The target was an odorant binding protein from Phlebotomus, possibly a single domain of it: MSKAVEKGVTYEQFLQNAKSLRKTCQPKHKVSDELADQLGKKNFPEDKNLKCYVKCFLEMAQTMKRGKINVEAAIRQIDILVPEHLRNDYKATVQACKDSFKGIKDNCEASYIFLKCSAEQNPSYEFP

The starting design was a minibinder of 84 residues: NKFKDKKVREILAKYITRLAIIEASGSEKGDKEYDAIVPKVNDVLLENGLINYFGFIMELAFLYSKYPDEEEIEKKALDALEKA

Folding the sequences together gives this model.
């Protein structure tokens, strides 16, 4: 507990981790830079590859798996990988959006709906 | 260079290997092990001032999931960590 300040990530480190996940998932799903950049601009085009890119990203971040949210795991990752001053926004977003994809069977679609909800609900939303 | 401690590299390579095998299986049975390993990766990275490399570790696990041989995956992971 005395080392909590040193164990927190900076905003730059948070972005570095997100960029690494993008680097992995983007080519796997054949998503162009232009298309991937739309998510950070809060634009959500109807593109199947982009939806599955989001699924890949969120699974690697341990936010979603198989179209379901493990809320406990997601909260744990936020406490480690999100800068302290942004954590409450991200935690509240998980709670607000955990049911946004209820009834959606396609896992790529479910992940996309969750991210779209996150973009609407999270005042600190970032998606590099 | 970033992962100078050989023991840290060996531990991370084993986790990378397990995550890659689980990813390749695509089986829901592996999800519990996956969820158990990620916090351990976080702990190792935090203890060594490397938490900004979490995404890199996950990248290696996903990249190497295409290889069928566990020993090959571990060797590739060790090499990648040494060269980072």
């Amino acid at each position: 507990m005395s080392k909590a300040v040193e164990k927190g990530v900076t905003y730059e480190q948070f972005l570095q981790n997100a960029k690494s996940l993008r680097k992995t998932c983007q080519p796997k799903h054949k998503v162009s830079d232009e298309l991937a950049d739309q998510l950070g601009k809060k634009n959500f085009p109807e593109d199947k590859n982009l939806k599955c890119y989001v699924k890949c990203f969120l699974e690697m971040a341990q936010t979603m798996k198989r179209g379901k949210i493990n809320v406990e795991a997601a909260i744990r990752q936020i406490d480690i990988l999100v800068p302290e001053h942004l954590r409450n926004d991200y935690k509240a977003t998980v709670q607000a959006c955990k049911d946004s994809f209820k009834g959606i069977k396609d896992n790529c679609e479910a992940s996309y709906i969750f991210l779209k909800c996150s973009a609407e609900q999270n005042p600190s939303y970032e998606f590099p | 260079n970033k992962f100078k401690d050989k023991k840290v590299r060996e531990i991370l390579a084993k986790y990378i290997t397990r995550l890659a095998i689980i990813e390749a299986s695509g089986s829901e049975k592996g999800d519990k092990e996956y969820d158990a390993i990620v916090p351990k990766v976080n702990d190792v990275l935090l203890e060594n001032g490397l938490i900004n490399y979490f995404g890199f570790i996950m990248e290696l696990a996903f990249l190497y999931s295409k290889y069928p041989d566990e020993e090959e995956i571990e060797k590739k992971a060790l090499d990648a960590l040494e060269k980072a």

The site was mostly helical. Binder helix 3 and the loop before it met target Asn17, Thr24, Met60 and Leu81, while helix 2 ran past target Gln62, Arg76, Gln77 and Ile80. Acidic binder residues faced target Lys23, Lys28, Lys65 and Arg66.

All structures and binding outcomes here came from computed predictions of the interface, not from measurement. Each mutant was compared with the parent, the best design up to that point.

## Mutant 1

E59P, in helix 3, improved predicted binding and became the parent. Binder Glu59 had formed a salt bridge with target Lys23; proline instead rested against target Leu21, Thr24 and Met60. This largely nonpolar patch probably suited a hydrocarbon side chain better than a carboxylate. Elsewhere, binder Glu28 gained a salt bridge to target Lys68.

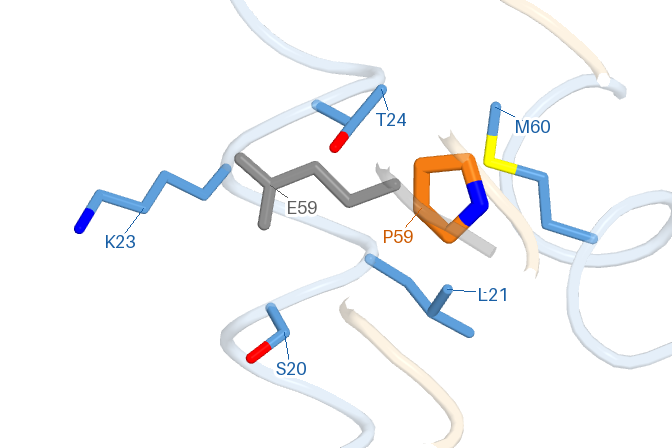
E59P near target Leu21, Lys23, Thr24 and Met60, with the old side chain gray, the new one orange and target residues blue. These views use one predicted model apiece and draw its polar contacts as dashes; a bond that most other predictions lack is treated as absent in the text.

## Mutant 2

With E28W, in helix 2, predicted affinity decreased sharply, and the parent stayed. Tryptophan could not replace the salt bridge from binder Glu28 to target Lys68, and no reliable complex was modelled. A bulky, neutral ring may have been a poor match for this basic loop.

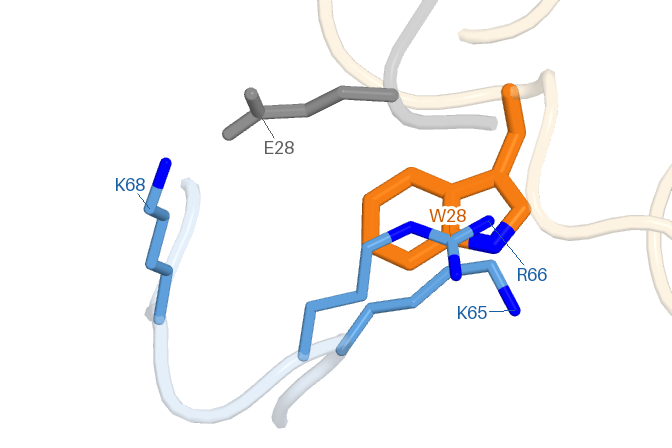
E28W, overlaid on the parent's pose, with target Lys65, Arg66 and Lys68.

## Mutant 3

N42Q/G55I ranked lower and was dropped. In helix 2, binder Gln42 preserved the contacts of Asn42. In helix 3, Ile55 touched target Asn17 and Leu21, but the backbone hydrogen bonds from binder positions 51 and 55 to Asn17 disappeared. The added bulk may have disturbed a close backbone approach.

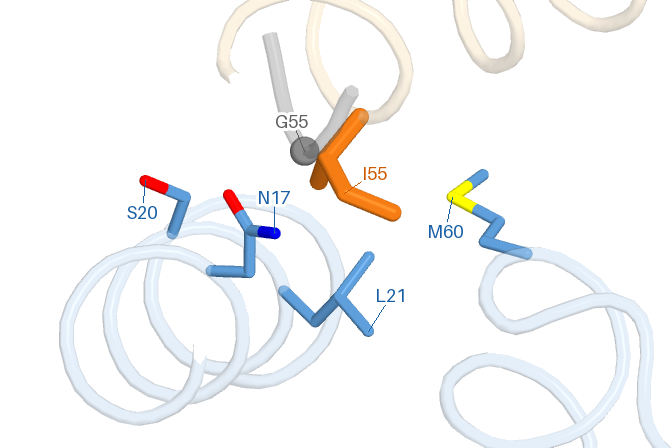
G55I with target Asn17, Ser20, Leu21 and Met60.

## Mutant 4

N42Q alone left predicted binding essentially unchanged and was not kept. Like asparagine, the longer amide hydrogen-bonded to target Gln77 and lay against Ile80. This pointed to G55I as the likely cost in the previous mutant.

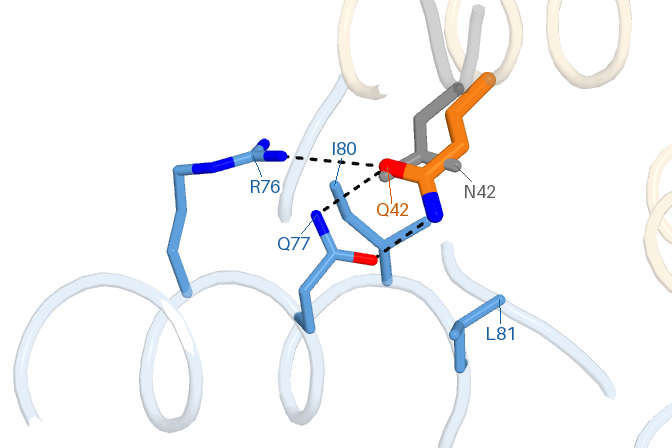
N42Q with target Arg76, Gln77, Ile80 and Leu81.

## Mutant 5

S27A/D31N/L46V greatly reduced predicted binding and was discarded. Binder loop position 27 lost its backbone hydrogen bond to target Arg66. In helix 2, neutral Asn31 offered Arg66 a hydrogen bond in place of a salt bridge, and the shorter Val46 no longer reached target Lys7 or Ile80. Any of these losses could have contributed.

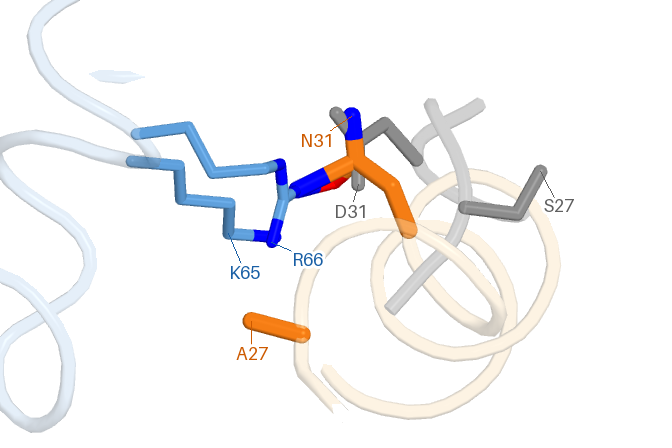
D31N and S27A with target Lys65 and Arg66.

## Mutant 6

V38I/F54G ranked far below the parent and was set aside, with no dependable placement on the target. Binder Val38, in helix 2, had touched target Gln62, and Phe54, in helix 3, had covered target Ala61 and Leu81. Glycine removes a whole ring and tends to destabilize helices, making it the likelier cause, though neither substitution was tested alone.

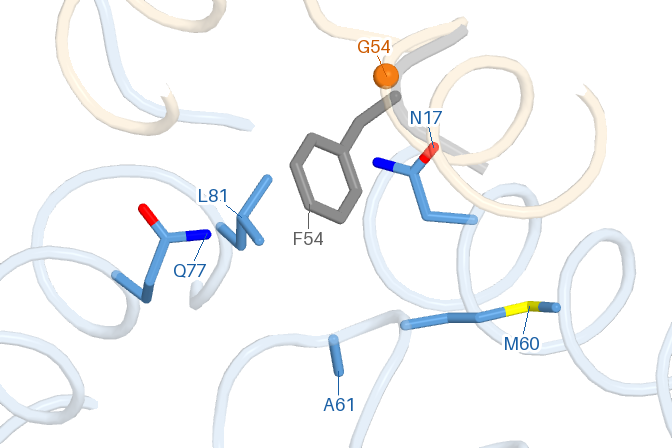
F54G, overlaid on the parent's pose, with target Asn17, Ala61, Gln77 and Leu81.

## Mutant 7

Y53Q, in the loop before helix 3, made no clear difference to predicted affinity, so the parent remained. Both side chains only grazed target Gln16 and Asn17, suggesting that this position contributed little.

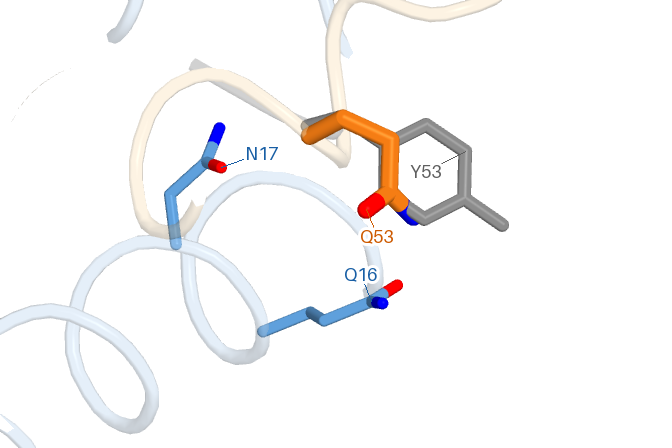
Y53Q with target Gln16 and Asn17.

## Mutant 8

S27N, in the loop after helix 1, ranked level with the parent and was not adopted. Its hydrogen bond to target Arg66 came from the binder backbone, which asparagine supplied just as serine had.

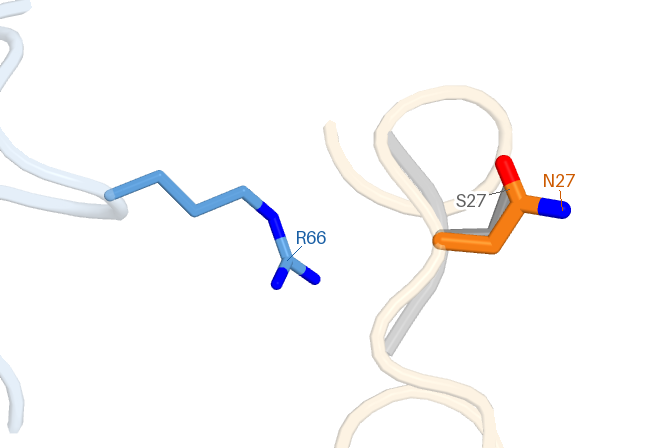
S27N with target Arg66.

## Mutant 9

Predicted affinity increased with P39I/N52Q, the next parent. In helix 2, binder Pro39 had hardly reached target Arg76, whereas isoleucine leaned against it. In the loop, Gln52 contacted target Gln13 and Gln16 without the hydrogen bond Asn52 had made to Gln16. Better packing may have outweighed that loss, but the two substitutions were not separated.

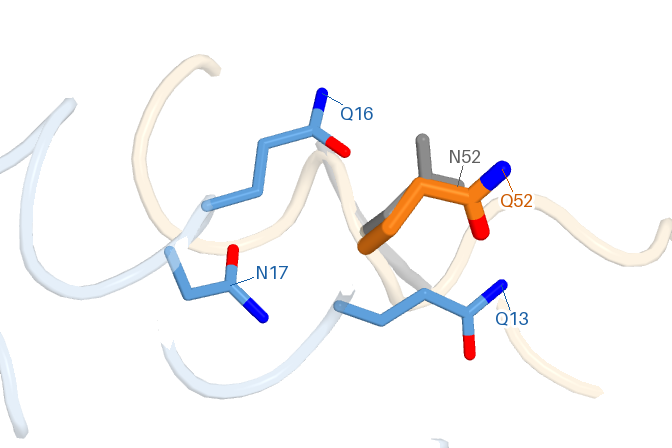
N52Q with target Gln13, Gln16 and Asn17.

## Mutant 10

I39E/Q52Y reduced predicted binding and was not retained. Binder Glu39 formed a salt bridge with target Arg76, but Tyr52 kept Gln13 while losing Gln16, and binder Phe54 lost its backbone hydrogen bond to target Asn17. An exposed ion pair pays a desolvation cost and may have offered little compensation.

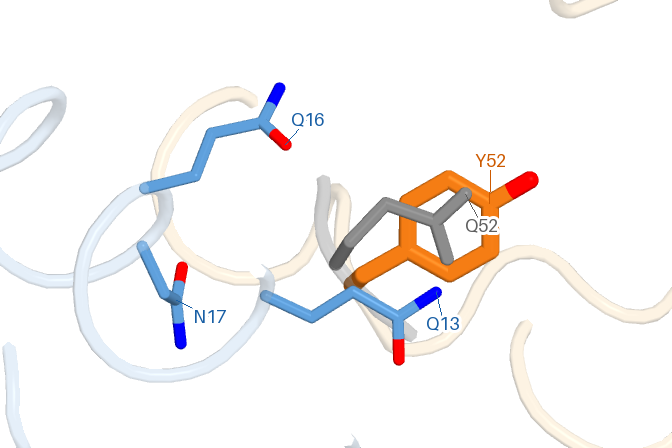
Q52Y with target Gln13, Gln16 and Asn17.

## Mutant 11

Q52E/F62N ranked higher and replaced the parent. Binder Glu52 added a hydrogen bond to target Gln13 while still touching Gln16. In helix 3, Asn62 stayed against target Met60 and hydrogen-bonded to Lys28, which phenylalanine had only touched. Both new side chains could accept hydrogen bonds from these partners, and either may have helped.

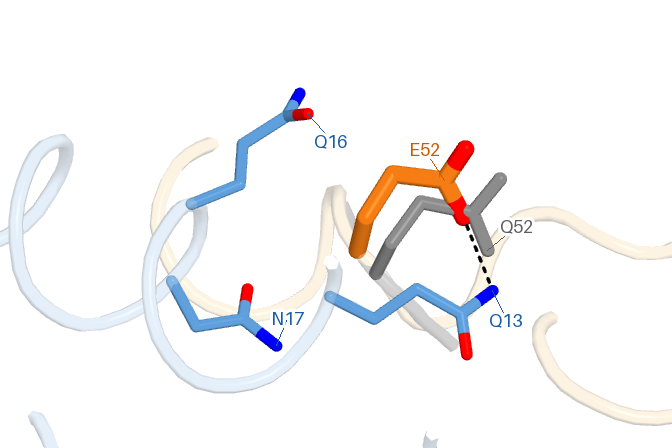
Q52E with target Gln13, Gln16 and Asn17.

## Mutant 12

E28R/D35N/I39V, all in helix 2, caused a large drop in predicted affinity and was rejected. Binder Glu28 had by then only skirted target Arg66 and Lys68, but arginine brought positive charge close to both. Asn35 remained peripheral, and Val39 still met target Arg76. Repulsion, together with the removal of acids from a basic neighborhood, was a plausible explanation.

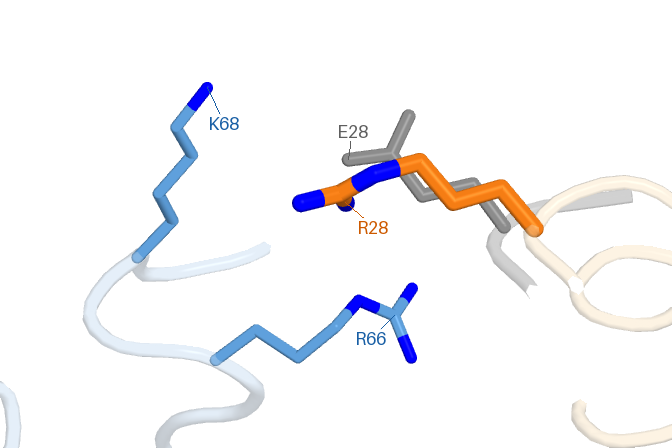
E28R with target Arg66 and Lys68.

## Mutant 13

For Y34D/I39Q/E52A, predicted binding was much reduced, and the parent stood. In helix 2, binder Tyr34 and Ile39 had lain along target Lys65 and Arg76, while Glu52 had hydrogen-bonded to target Gln13. The substitutions removed hydrophobic surface and a hydrogen bond acceptor, but without a trustworthy model of the complex their effects could not be traced.

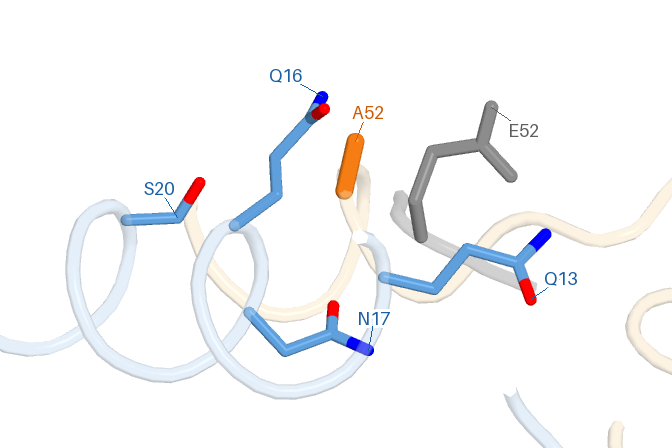
E52A, overlaid on the parent's pose, with target Gln13, Gln16, Asn17 and Ser20.

## Mutant 14

G55I on its own ranked far lower and was not carried forward. Binder Ile55 again exchanged a backbone hydrogen bond to target Asn17 for side-chain contact with Asn17 and Leu21. Binder Ile51 also lost touch with target Val9 and Gln13, suggesting that this parent accommodated the extra bulk poorly.

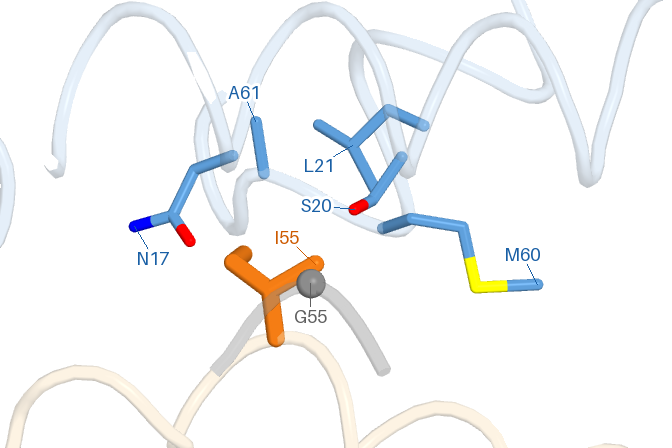
G55I with target Asn17, Leu21, Met60 and Ala61.

## Mutant 15

G55I/P59I/N62Y, all in helix 3, increased predicted affinity and became the parent. Binder Ile55 now reached target Leu81 as well as Asn17 and Leu21. Ile59 added target Ser20 to proline's partners, and Tyr62 spread over target Thr24 and Met60 while keeping the hydrogen bond to Lys28. Elsewhere, binder Asp35 formed a salt bridge with target Arg76.

The effect of Ile55 thus appeared to depend on its neighbors. Replacing the rigid proline, or enlarging all three positions together, may have let the helix seat differently.

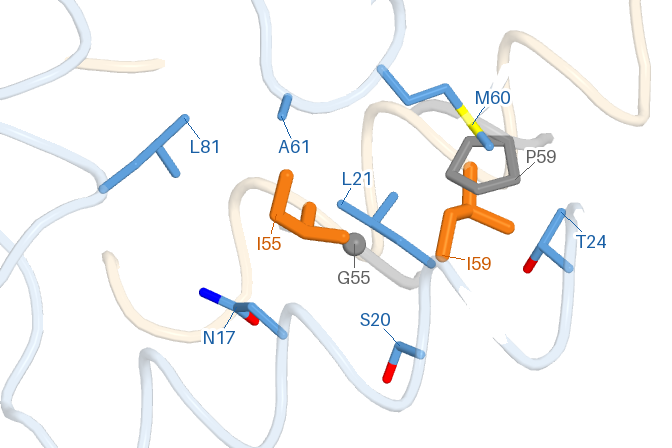
P59I and G55I with target Asn17, Ser20, Leu21, Thr24, Met60 and Leu81.

## Mutant 16

I55Y lowered predicted affinity, so isoleucine stayed. Tyrosine kept the same target partners and added a hydrogen bond to the backbone of target Ala61, but binder Val38 lost contact with target Gln77, and binder Glu52 its hydrogen bond to target Gln13. The ring may have been too large to fit without shifting the binder.

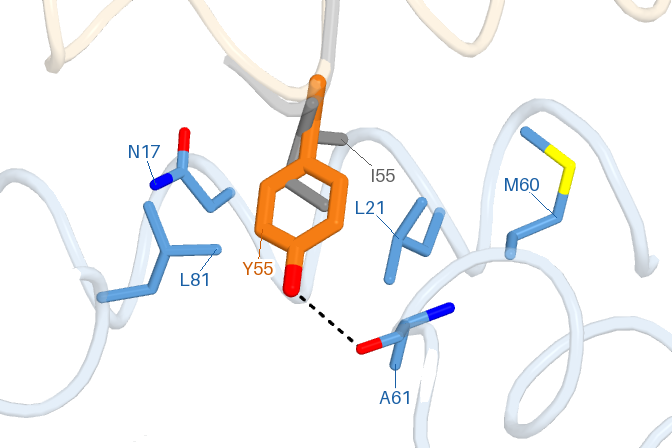
I55Y with target Asn17, Leu21, Ala61 and Leu81.

## Mutant 17

S27Y/N42Y/L46Y ranked far lower and was abandoned, with no convincing bound arrangement. Binder Ser27 had been marginal, but in helix 2 Asn42 had engaged target Gln77 and Ile80, and Leu46 had met target Lys7. Aromatic rings may have crowded that face, though no single substitution could be blamed.

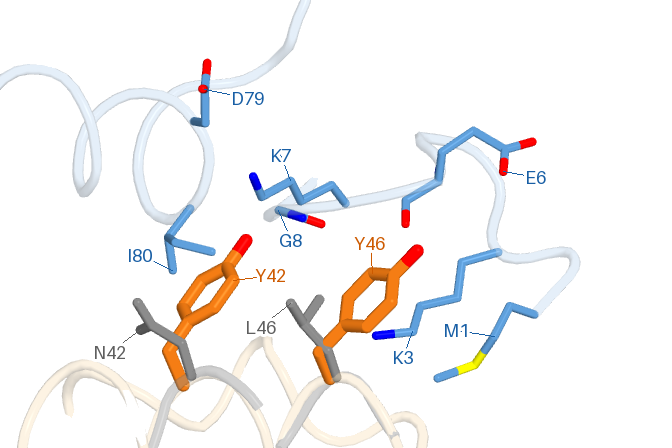
N42Y and L46Y, overlaid on the parent's pose, with target Lys3, Lys7, Gly8 and Ile80.

## Mutant 18

Predicted binding was about the same with S27Q/V38Y/F54Y, and the parent was kept. Binder Gln27 made a backbone hydrogen bond to target Arg66, Tyr38 extended to target Gln62, and Tyr54 added hydrogen bonds to target Gln62 and Gln77 while still covering Ile80 and Leu81. Loss of the salt bridge between binder Asp35 and target Arg76 may have offset these gains.

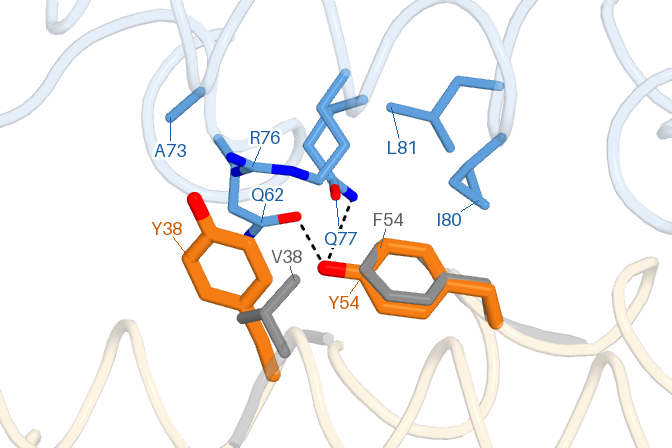
F54Y and V38Y with target Gln62, Arg76, Gln77, Ile80 and Leu81.

## Mutant 19

N42I/I55P sharply reduced predicted binding and was not kept; its position on the target was uncertain. Isoleucine could not reproduce the hydrogen bond from binder Asn42 to target Gln77. Proline shortened the side chain facing target Leu21 and Leu81 and may have strained helix 3.

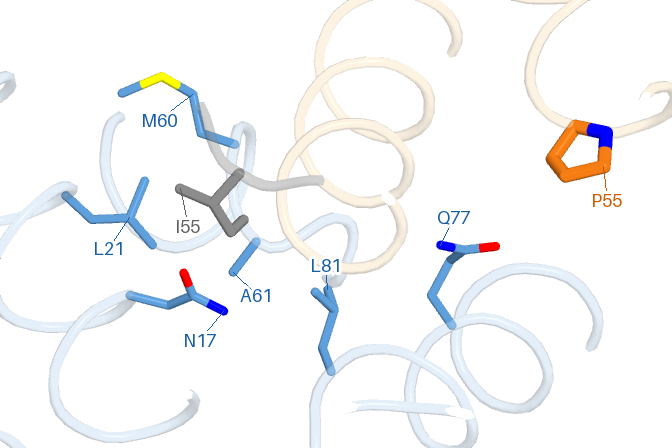
I55P, overlaid on the parent's pose, with target Asn17, Leu21, Met60 and Leu81.

## What the predictions favored

The best design was mutant 15, which differed from the start by P39I/N52E/G55I/E59I/F62Y. It ranked far higher than the starting design and had a confidently modelled interface: NKFKDKKVREILAKYITRLAIIEASGSEKGDKEYDAIVIKVNDVLLENGLIEYFIFIMILAYLYSKYPDEEEIEKKALDALEKA

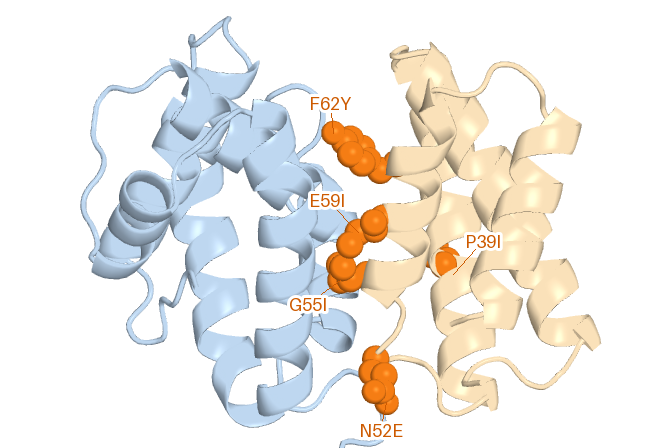
The final complex, with the target pale blue, the binder pale orange and side chains that differ from the start as orange spheres.

The predictions favored a hydrophobic face on helix 3: an aromatic ring at binder position 54 over target Ile80 and Leu81, with Ile55 and Ile59 against target Leu21 and its neighbors. Ile55 was favored only in the company of Ile59 and Tyr62, whose ring covered target Met60 and whose hydroxyl could bond to Lys28.

Around this core, the preferred designs had an amide at binder position 42 for target Gln77, Glu52 for target Gln13, Ile39 against target Arg76 and Leu46 against target Lys7. They kept acids at binder positions 23, 28, 31 and 35, near target Lys65, Arg66, Lys68 and Arg76. Much of this evidence came from combined substitutions.

The predictions argued against tryptophan or arginine at binder position 28, tyrosine or proline at 55, glycine at 54 and tyrosines at 42 and 46, although only E28W and I55Y were tested alone. New hydrogen bonds or salt bridges did not reliably raise predicted affinity when existing contacts were lost along the way.